# A Minibinder Against a MarR Family Transcriptional Regulator

The target is a MarR family transcriptional regulator from Eubacteriales.

Target sequence: MKNIGKMIHVIDVKLKRKIDRLADEYNLTLIQFIAMEHIFIASKKGDVFQRDLEAALDVRRSTISNVLGILENKGYIRRESVVCDARLKKLVLTSAGESTFIEFEQRLAQDEAQDFQVFTDDEMETLLRLLKRLSETIK

Starting binder sequence: SRLEEVRDRLADLIIAYRETRNELERVRRRRRRRGRDDEALIRAARELRARLRRLRREMSEAYNEYRELKARE

Modelled complex:
Amino acid sequence: MKNIGKMIHVIDVKLKRKIDRLADEYNLTLIQFIAMEHIFIASKKGDVFQRDLEAALDVRRSTISNVLGILENKGYIRRESVVCDARLKKLVLTSAGESTFIEFEQRLAQDEAQDFQVFTDDEMETLLRLLKRLSETIK
Amino acid sequence: SRLEEVRDRLADLIIAYRETRNELERVRRRRRRRGRDDEALIRAARELRARLRRLRREMSEAYNEYRELKARE
Repeated sequence: MKNIGKMIHVIDVKLKRKIDRLADEYNLTLIQFIAMEHIFIASKKGDVFQRDLEAALDVRRSTISNVLGILENKGYIRRESVVCDARLKKLVLTSAGESTFIEFEQRLAQDEAQDFQVFTDDEMETLLRLLKRLSETIK
Repeated sequence: SRLEEVRDRLADLIIAYRETRNELERVRRRRRRRGRDDEALIRAARELRARLRRLRREMSEAYNEYRELKARE
């Protein structure tokens, strides 16, 4: 029997290490970048509040409060009053935050493209399809 | 500024890429439900993959310009 589970684990560890090293260059943690990503994407659809990140990232309020506090102190997000209710504060990426997120996202995408150059487009499509099938089967 | 314009373009491309990727996943789910041989769904998936390749190329080009402009800063 092939040791597919161990192979997947080794690959995951290697990929996580690379992502962590990249995040360290920006003096941020992975969860902090994920929060910025969510604010970036969701703000195109409407106002984003802390409770939305709690739900989306499936983390405790205290965890997300700490993440947002760090991002705010670094100048990557700010809180803005909502027009219809001044007590309600939405989360917005600052210009610096948006630039930092875009740089991280693009560098990560370029690094992944370099890692997966060993596959043709068809091979990559097949790999993604097979991994998706496996993921849906394992409970 | 030109740097801000390129950054805004990158932001738009990132959104378009994610939306196109999400649409491709919806097509793949339909193919699993309706049978893998549905010709309309096969064509839709092919077109969406081609669009993802174009968006990736556009992002790479824009990001190279972004880096050059930022280096002059």

Every structure and outcome below is a structure prediction model's computed view of the interface, not a laboratory measurement.

## 1. I14T/K70N

Does the binder bind the target better with I14T/K70N? In the starting design, I14 on the binder's helix 1 packs against the target's F40, I102 and E105, while K70 on helix 2 forms a salt bridge with the target's E103.

No, the prediction is far worse, and the starting design remains the running best. The model finds no reliable placement for this variant, so its new contacts can't be read. A likely reason is that threonine is smaller and more polar than isoleucine, and asparagine has no charge to offer E103. The two losses can't be separated here.

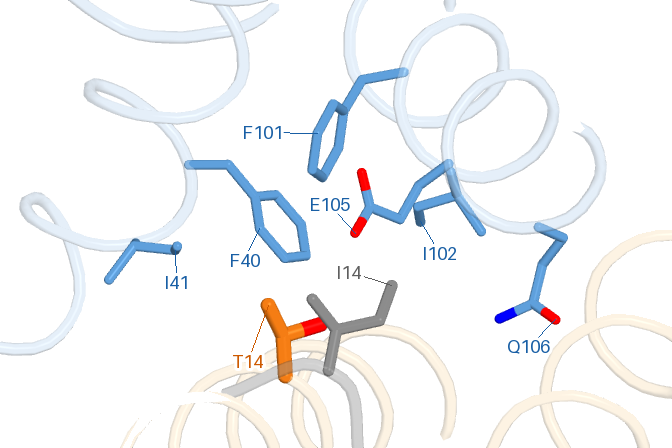
Close-up of I14T, with the old side chain gray, the new one orange, and the target's F40, I41, F101, I102, E105 and Q106 blue. The close-ups each come from a single predicted structure, whose polar contacts are dashed; only those that persist from model to model count as bonds in the text.

## 2. I14L/R32E

Would I14L/R32E make the binder better? I14 has the greasy contacts just described. R32, further along helix 1, forms a salt bridge with the target's E136.

Probably not; the predicted binding looks unchanged, and the starting design is kept. The binder shifts its pose. L14 now packs on the target's I41, and E32 only grazes R129. Elsewhere, D12 gains a salt bridge with K44 and R49 packs on D121, but R7 loses its contacts with S99 and I102. Gains and losses plausibly offset each other.

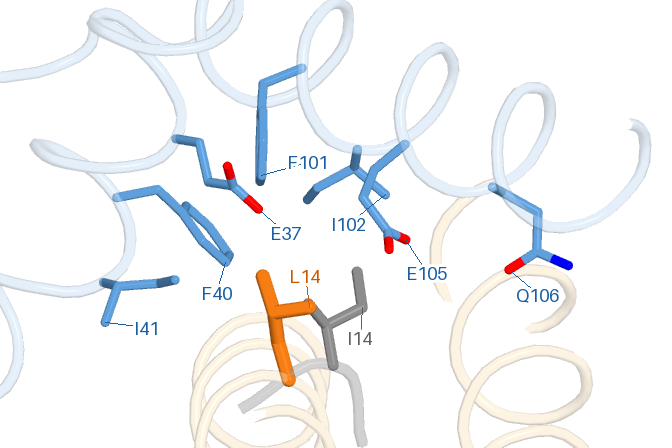
Close-up of I14L with the target's E37, F40, I41, F101, I102, E105 and Q106.

## 3. R49I/S60F

Say whether R49I/S60F hurts or helps the binder's hold on the target. Both residues are on helix 2: R49 forms a salt bridge with the target's E125, and S60 makes only slight contact with Q110.

It hurts, by a large predicted margin, so the running best stands. No trustworthy pose emerges. Isoleucine can neither pair with an acid nor hydrogen-bond to it through its side chain, which may explain part of the loss. What the bulky F60 contributes remains unknown.

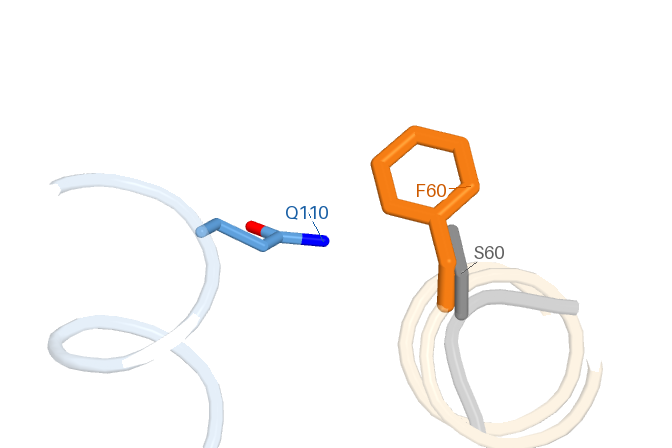
Close-up of S60F, laid onto the earlier design's pose, with the target's Q110.

## 4. I14L/I15N

I hope you don't mind my asking, but does I14L/I15N reduce how well the binder holds onto the target? I14 packs on F40, I102 and E105; its neighbor I15 packs on the target's F40, I41 and K44.

Yes, the predicted hold is much reduced, and the starting design stays in place. The model can't settle the variant on the target. The likelier culprit is I15N, since asparagine puts a polar group where a greasy side chain met F40 and I41. That is an inference, as I15N is not tested alone.

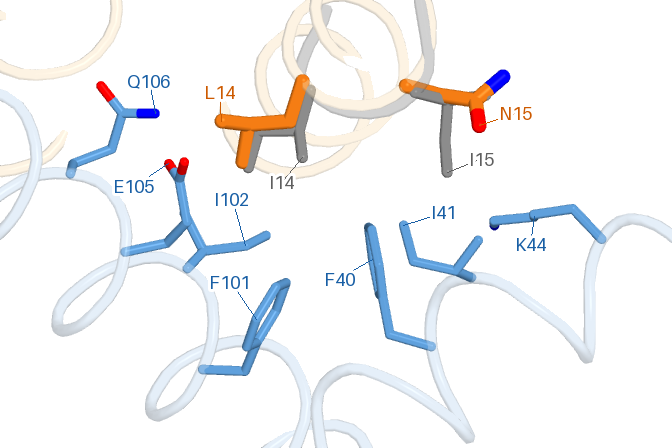
Close-up of I14L and I15N, laid onto the earlier design's pose, with the target's F40, I41, K44, F101, I102, E105 and Q106.

## 5. R49Y/Y63L

What is the expected binding outcome of R49Y/Y63L? R49 pairs with the target's E125. Y63, also on helix 2, packs on Q106, R107 and Q110.

Probably strongly diminished binding; the running best is unchanged. Again there is no dependable pose to inspect. Tyrosine gives up arginine's positive charge beside E125, and leucine gives up an aromatic ring, so either mutation could be costly. This pair alone can't say which matters more.

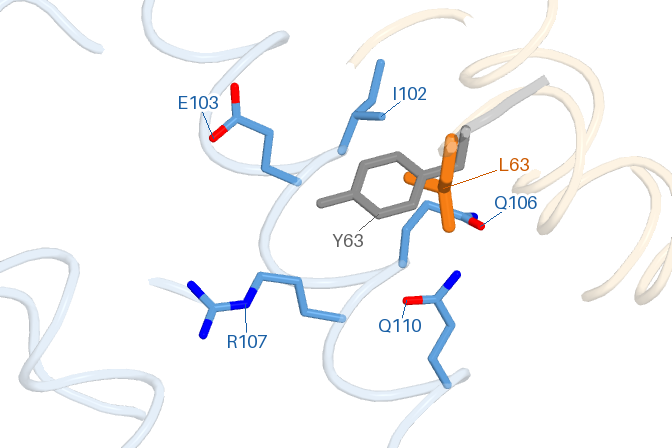
Close-up of Y63L, laid onto the earlier design's pose, with the target's I102, E103, Q106, R107 and Q110.

## 6. I14F/Y63M

Which direction does the affinity for the target move with I14F/Y63M? I14 sits against F40, I102 and E105, and Y63 against Q106, R107 and Q110.

Downward, the model predicts: a plain loss, though not among the most severe. The starting design carries on. With no confident placement, the new contacts stay unknown. Phenylalanine is bulkier than isoleucine and may fit this site poorly, but the simultaneous loss of Y63's ring could be just as important.

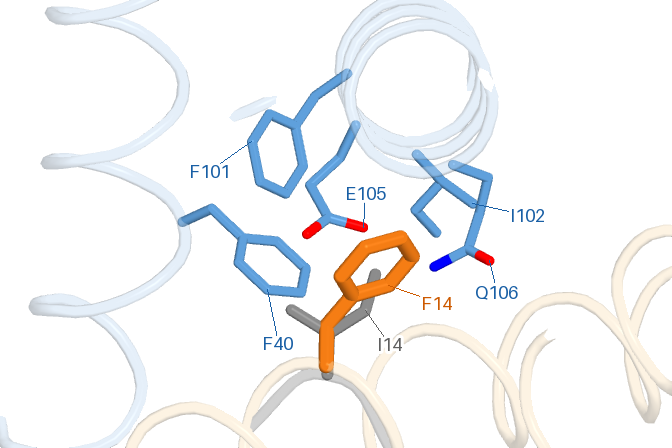
Close-up of I14F, laid onto the earlier design's pose, with the target's F40, F101, I102, E105 and Q106.

## 7. R49Y

Does the binder bind the target better with R49Y on its own? Here Y63 is left alone, and only R49's salt bridge with the target's E125 is at stake.

No, it is predicted to be far worse, and the running best stays as it was. The pose is unreliable once more. This single mutation is therefore enough for a large predicted loss on this version of the binder. Losing the positive charge beside an acid is a reasonable explanation.

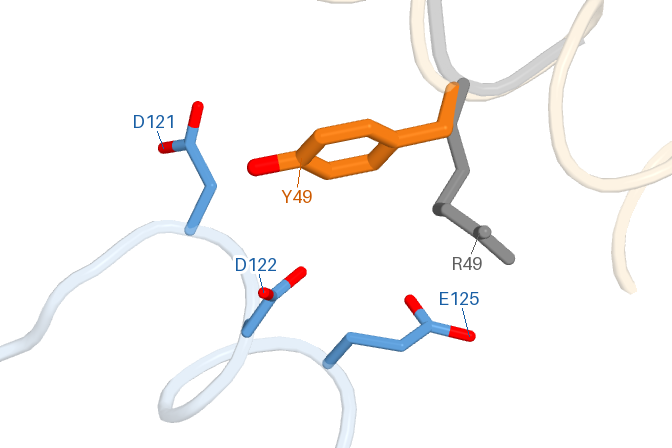
Close-up of R49Y, laid onto the earlier design's pose, with the target's D121, D122 and E125.

## 8. R36W/M59W

Would R36W/M59W make the binder better? R36, in the loop between the helices, lies near the target's R129, positive beside positive. M59 on helix 2 makes only faint contact with Q106.

Probably, yes: the variant is predicted to be better and becomes the running best. W36 packs on R129. W59 packs on E105 and Q106 and hydrogen-bonds to Q106. The pose shifts too, with D12 gaining a salt bridge to K44 while R7 loses contacts with S99 and I102. Broad aromatic surfaces, and one less like-charge clash, probably help; the pair shares the credit.

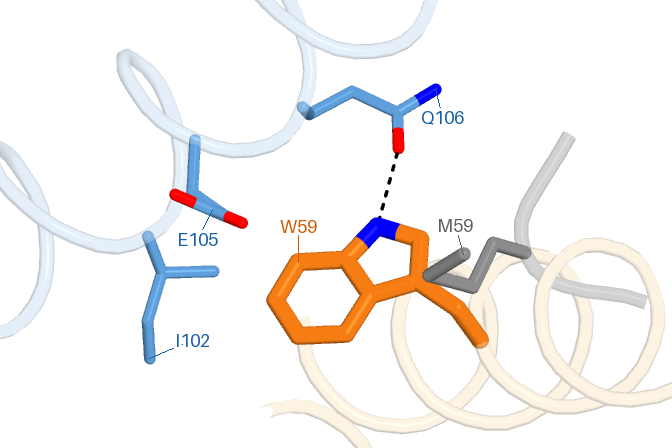
Close-up of M59W with the target's I102, E105 and Q106.

## 9. R56S/K70L

Say whether R56S/K70L hurts or helps. In the new running best, R56 on helix 2 packs on the target's A109 and forms a salt bridge with E112. K70 now hydrogen-bonds to S95.

It hurts, with a large predicted loss, so the double-tryptophan design is retained. The variant has no settled pose. Serine is short and uncharged, so it can't replace arginine's pairing with E112, and leucine's side chain can't hydrogen-bond to S95. Their separate costs remain unresolved.

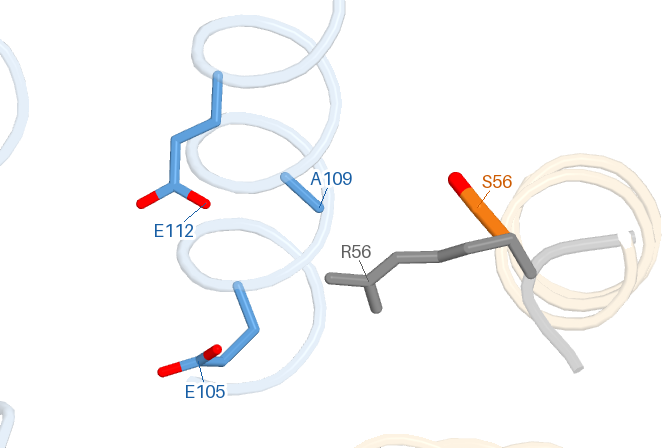
Close-up of R56S with the target's E105, A109 and E112.

## 10. R32L/Y63L

May I ask whether R32L/Y63L reduces how well the binder holds onto the target? R32 packs on the target's K132 and pairs with E136. Y63 packs on I102, E103 and Q106, and hydrogen-bonds to E103.

Yes, the predicted hold is greatly reduced, and the running best does not change. No firm pose is available. Leucine at 63 lacks both the ring and the hydroxyl of tyrosine, a plausible source of trouble, though R32L changes at the same time.

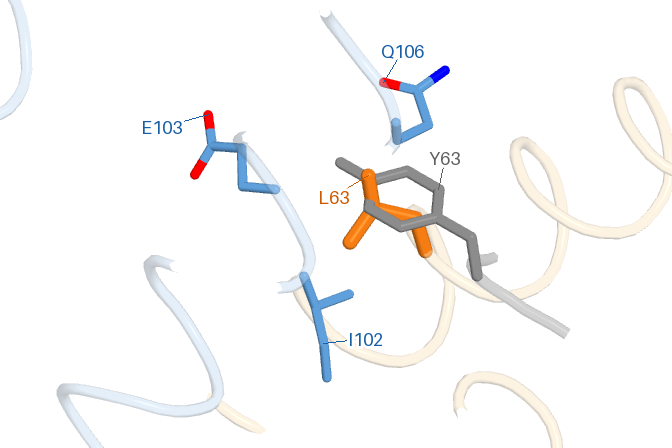
Close-up of Y63L with the target's I102, E103 and Q106.

## 11. I14L/R32E

What is the expected outcome of I14L/R32E, now that W36 and W59 are present? I14 packs on the target's F40, I41 and F101; R32 touches K132 and pairs with E136.

Probably improved binding, and this variant becomes the running best. L14 keeps all three of its neighbor's contacts. E32 packs on K132, giving up the link to E136, and L10 loses its packing on F40. A negative side chain beside a lysine is a sensible match, which may help. The same pair made no predicted difference on the starting design, so context seems to matter.

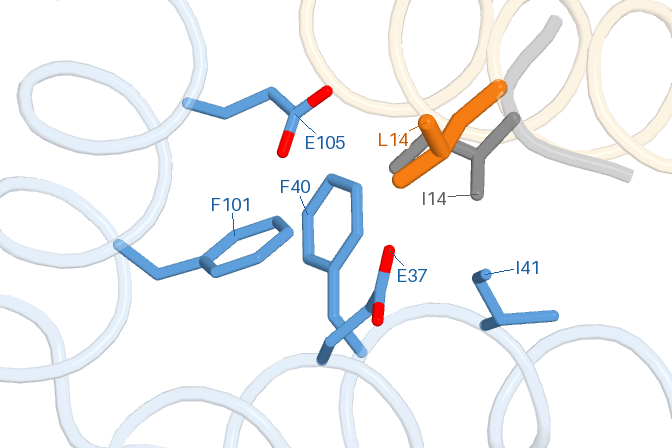
Close-up of I14L with the target's E37, F40, I41, F101 and E105.

## 12. R49Y

Which direction does the affinity move when R49Y is tried on this newer background? R49 now packs on, and forms salt bridges with, both D121 and E125 of the target.

Upward, in the model's view, and Y49 is carried forward. The tyrosine packs on D121, M124 and E125 and hydrogen-bonds to E125. Y17 and R21 also gain contacts with E112, while L14 loses F40. The ring's added contact with M124 may compensate for the lost charge. Why the same mutation fails so badly on the starting design is not explained by these contacts.

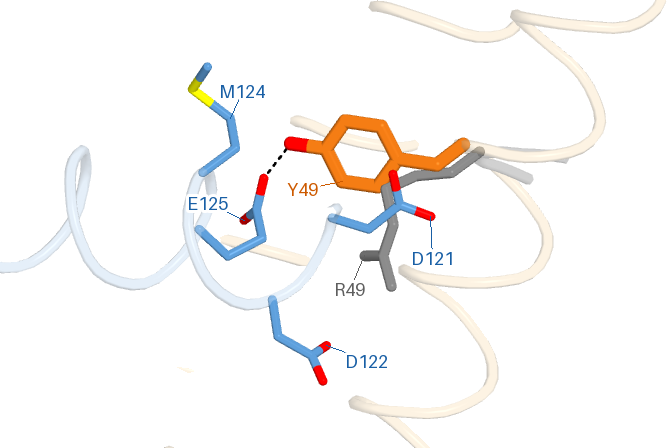
Close-up of R49Y with the target's D121, D122, M124 and E125.

## 13. R67K

Does the binder bind the target better with R67K? R67, on helix 2, just brushes the target's E103.

No, about the same is the prediction, so R67 is kept. K67 makes no steady contact, and Y17 and R21 lose their links to E112. Lysine preserves the positive charge, which may be why so little changes overall.

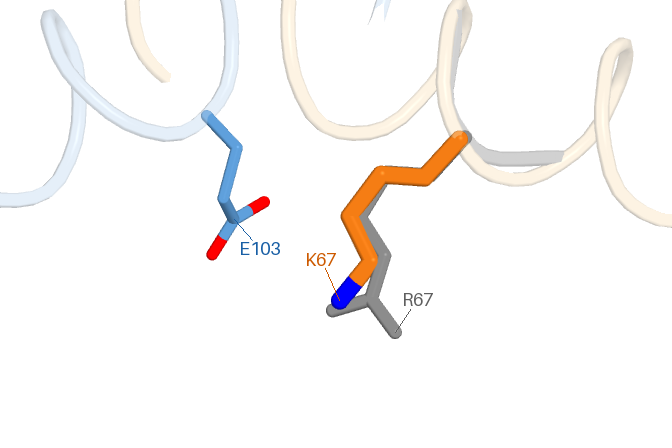
Close-up of R67K with the target's E103.

## 14. Y17K/E39P

Would Y17K/E39P make the binder better? Y17 on helix 1 hydrogen-bonds to the target's E112. E39, at the helix 2 end near the loop, has no steady target contact.

Probably, yes; the variant is predicted to be better and becomes the running best. K17 forms a salt bridge with E105, while P39 still touches nothing. L14 regains F40, W36 adds E125, and E32 exchanges K132 for a salt bridge with R129. R56 loses contacts with E105 and A109. A positive lysine suits this acidic patch, but E39P's share is unknown.

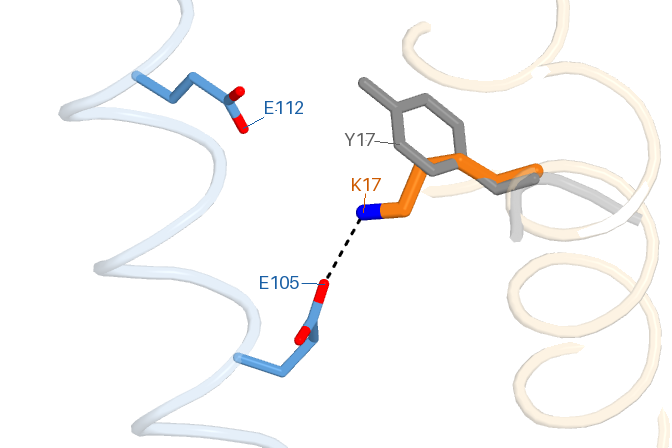
Close-up of Y17K with the target's E105 and E112.

## 15. I42V/R46I

Say whether I42V/R46I hurts or helps. Both positions are on helix 2: I42 lightly touches the target's D122, and R46 forms a salt bridge with it.

It hurts, with a large predicted loss, and the running best is kept. The pose shifts. V42 packs on L131, and I46 packs on I8, F116, L127, L128 and L131. Yet R21, R28 and E32 lose their salt bridges with E112, E125 and R129. The extra greasy contact apparently doesn't repay the lost charge pairing.

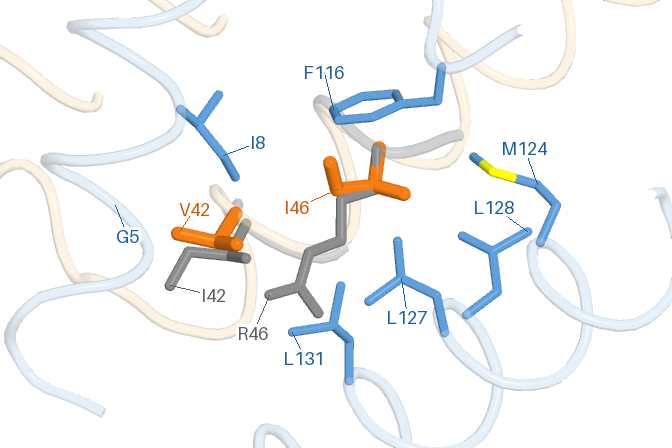
Close-up of R46I and I42V, with the old binder laid onto the new pose, and the target's G5, I8, F116, M124, L127, L128 and L131.

## 16. R31N

Does R31N, if I may ask, reduce the binder's hold? R31 on helix 1 makes only marginal contact with the target's E125.

Yes, the hold is predicted to be far weaker, and R31 stays. N31 has no steady contact; W59 gains packing on Q106, but E32 loses its salt bridge with R129. Removing a positive charge near an acid may contribute, though these modest contact changes don't fully explain so large a drop.

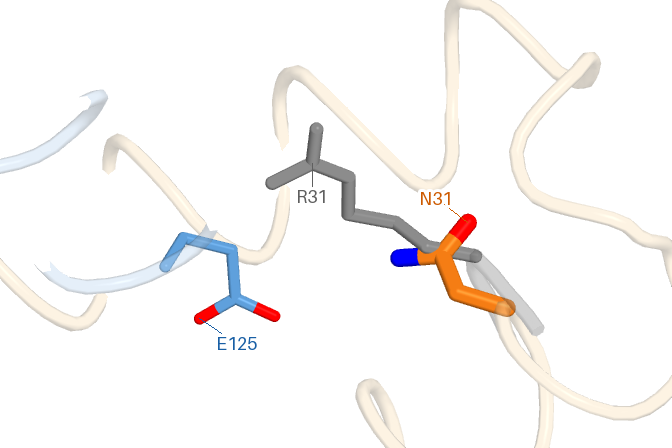
Close-up of R31N with the target's E125.

## 17. W36R/Y49E

What is the expected outcome of W36R/Y49E? W36 in the loop packs on the target's E125 and R129. Y49 packs on D121, M124 and E125 and hydrogen-bonds to E125.

Probably greatly diminished binding, leaving the running best intact. R36 still packs on R129, but with like charges close together. E49 packs on D121 while sitting near two acids of its own charge. R31 gains a salt bridge with E125 as R28 loses one. Repulsion at both sites is the likely reason, with the shares unresolved.

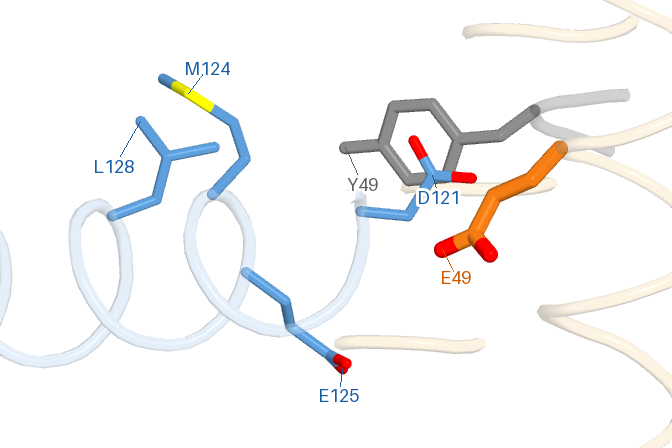
Close-up of Y49E with the target's D121, M124, E125 and L128.

## What this target wants from a binder

The overall best is the variant carrying I14L, Y17K, R32E, R36W, E39P, R49Y and M59W, predicted to be far better than the starting design.

Final binder sequence: SRLEEVRDRLADLLIAKRETRNELERVRRRRERRGWDDPALIRAARELYARLRRLRREWSEAYNEYRELKARE

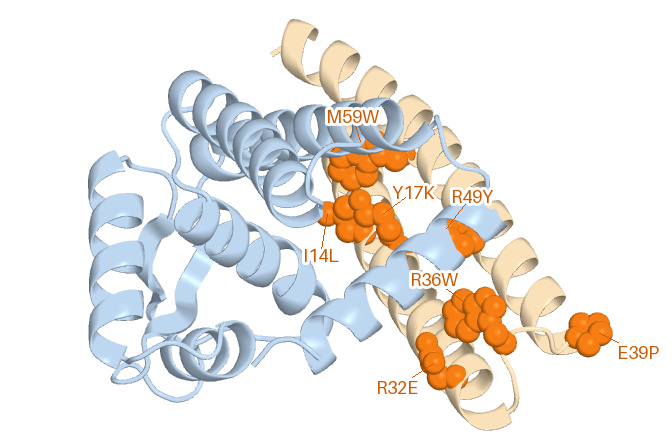
The whole final complex, target pale blue and binder pale orange, with the side chains that differ from the start as orange spheres.

The predictions favor a greasy stripe on helix 1, where L10, A11, L14 and I15 meet the target's F40, I41, F101 and I102. Leucine suits position 14; threonine and phenylalanine appear only in losing pairs, as does asparagine at 15.

Around that stripe, charge should oppose charge. K17, R21, R28, R46 and R53 face the target's acids, while D12 and E32 meet K44 and R129. Losing R31 alone is costly in the model, and I42V/R46I suggests caution about trading R46 for grease.

Aromatic side chains serve the loop and helix 2: W36 near R129, W59 near E105 and Q106, and Y63 near I102, E103 and Q106. Replacing Y63 with leucine or methionine always accompanies a predicted loss, but never as a lone change. Y49 is favored only on the improved background, so a mutation that fails once may merit another look after its surroundings change.

Above all, the predictions advise against placing acids beside D121 and E125, or a positive side chain beside R129.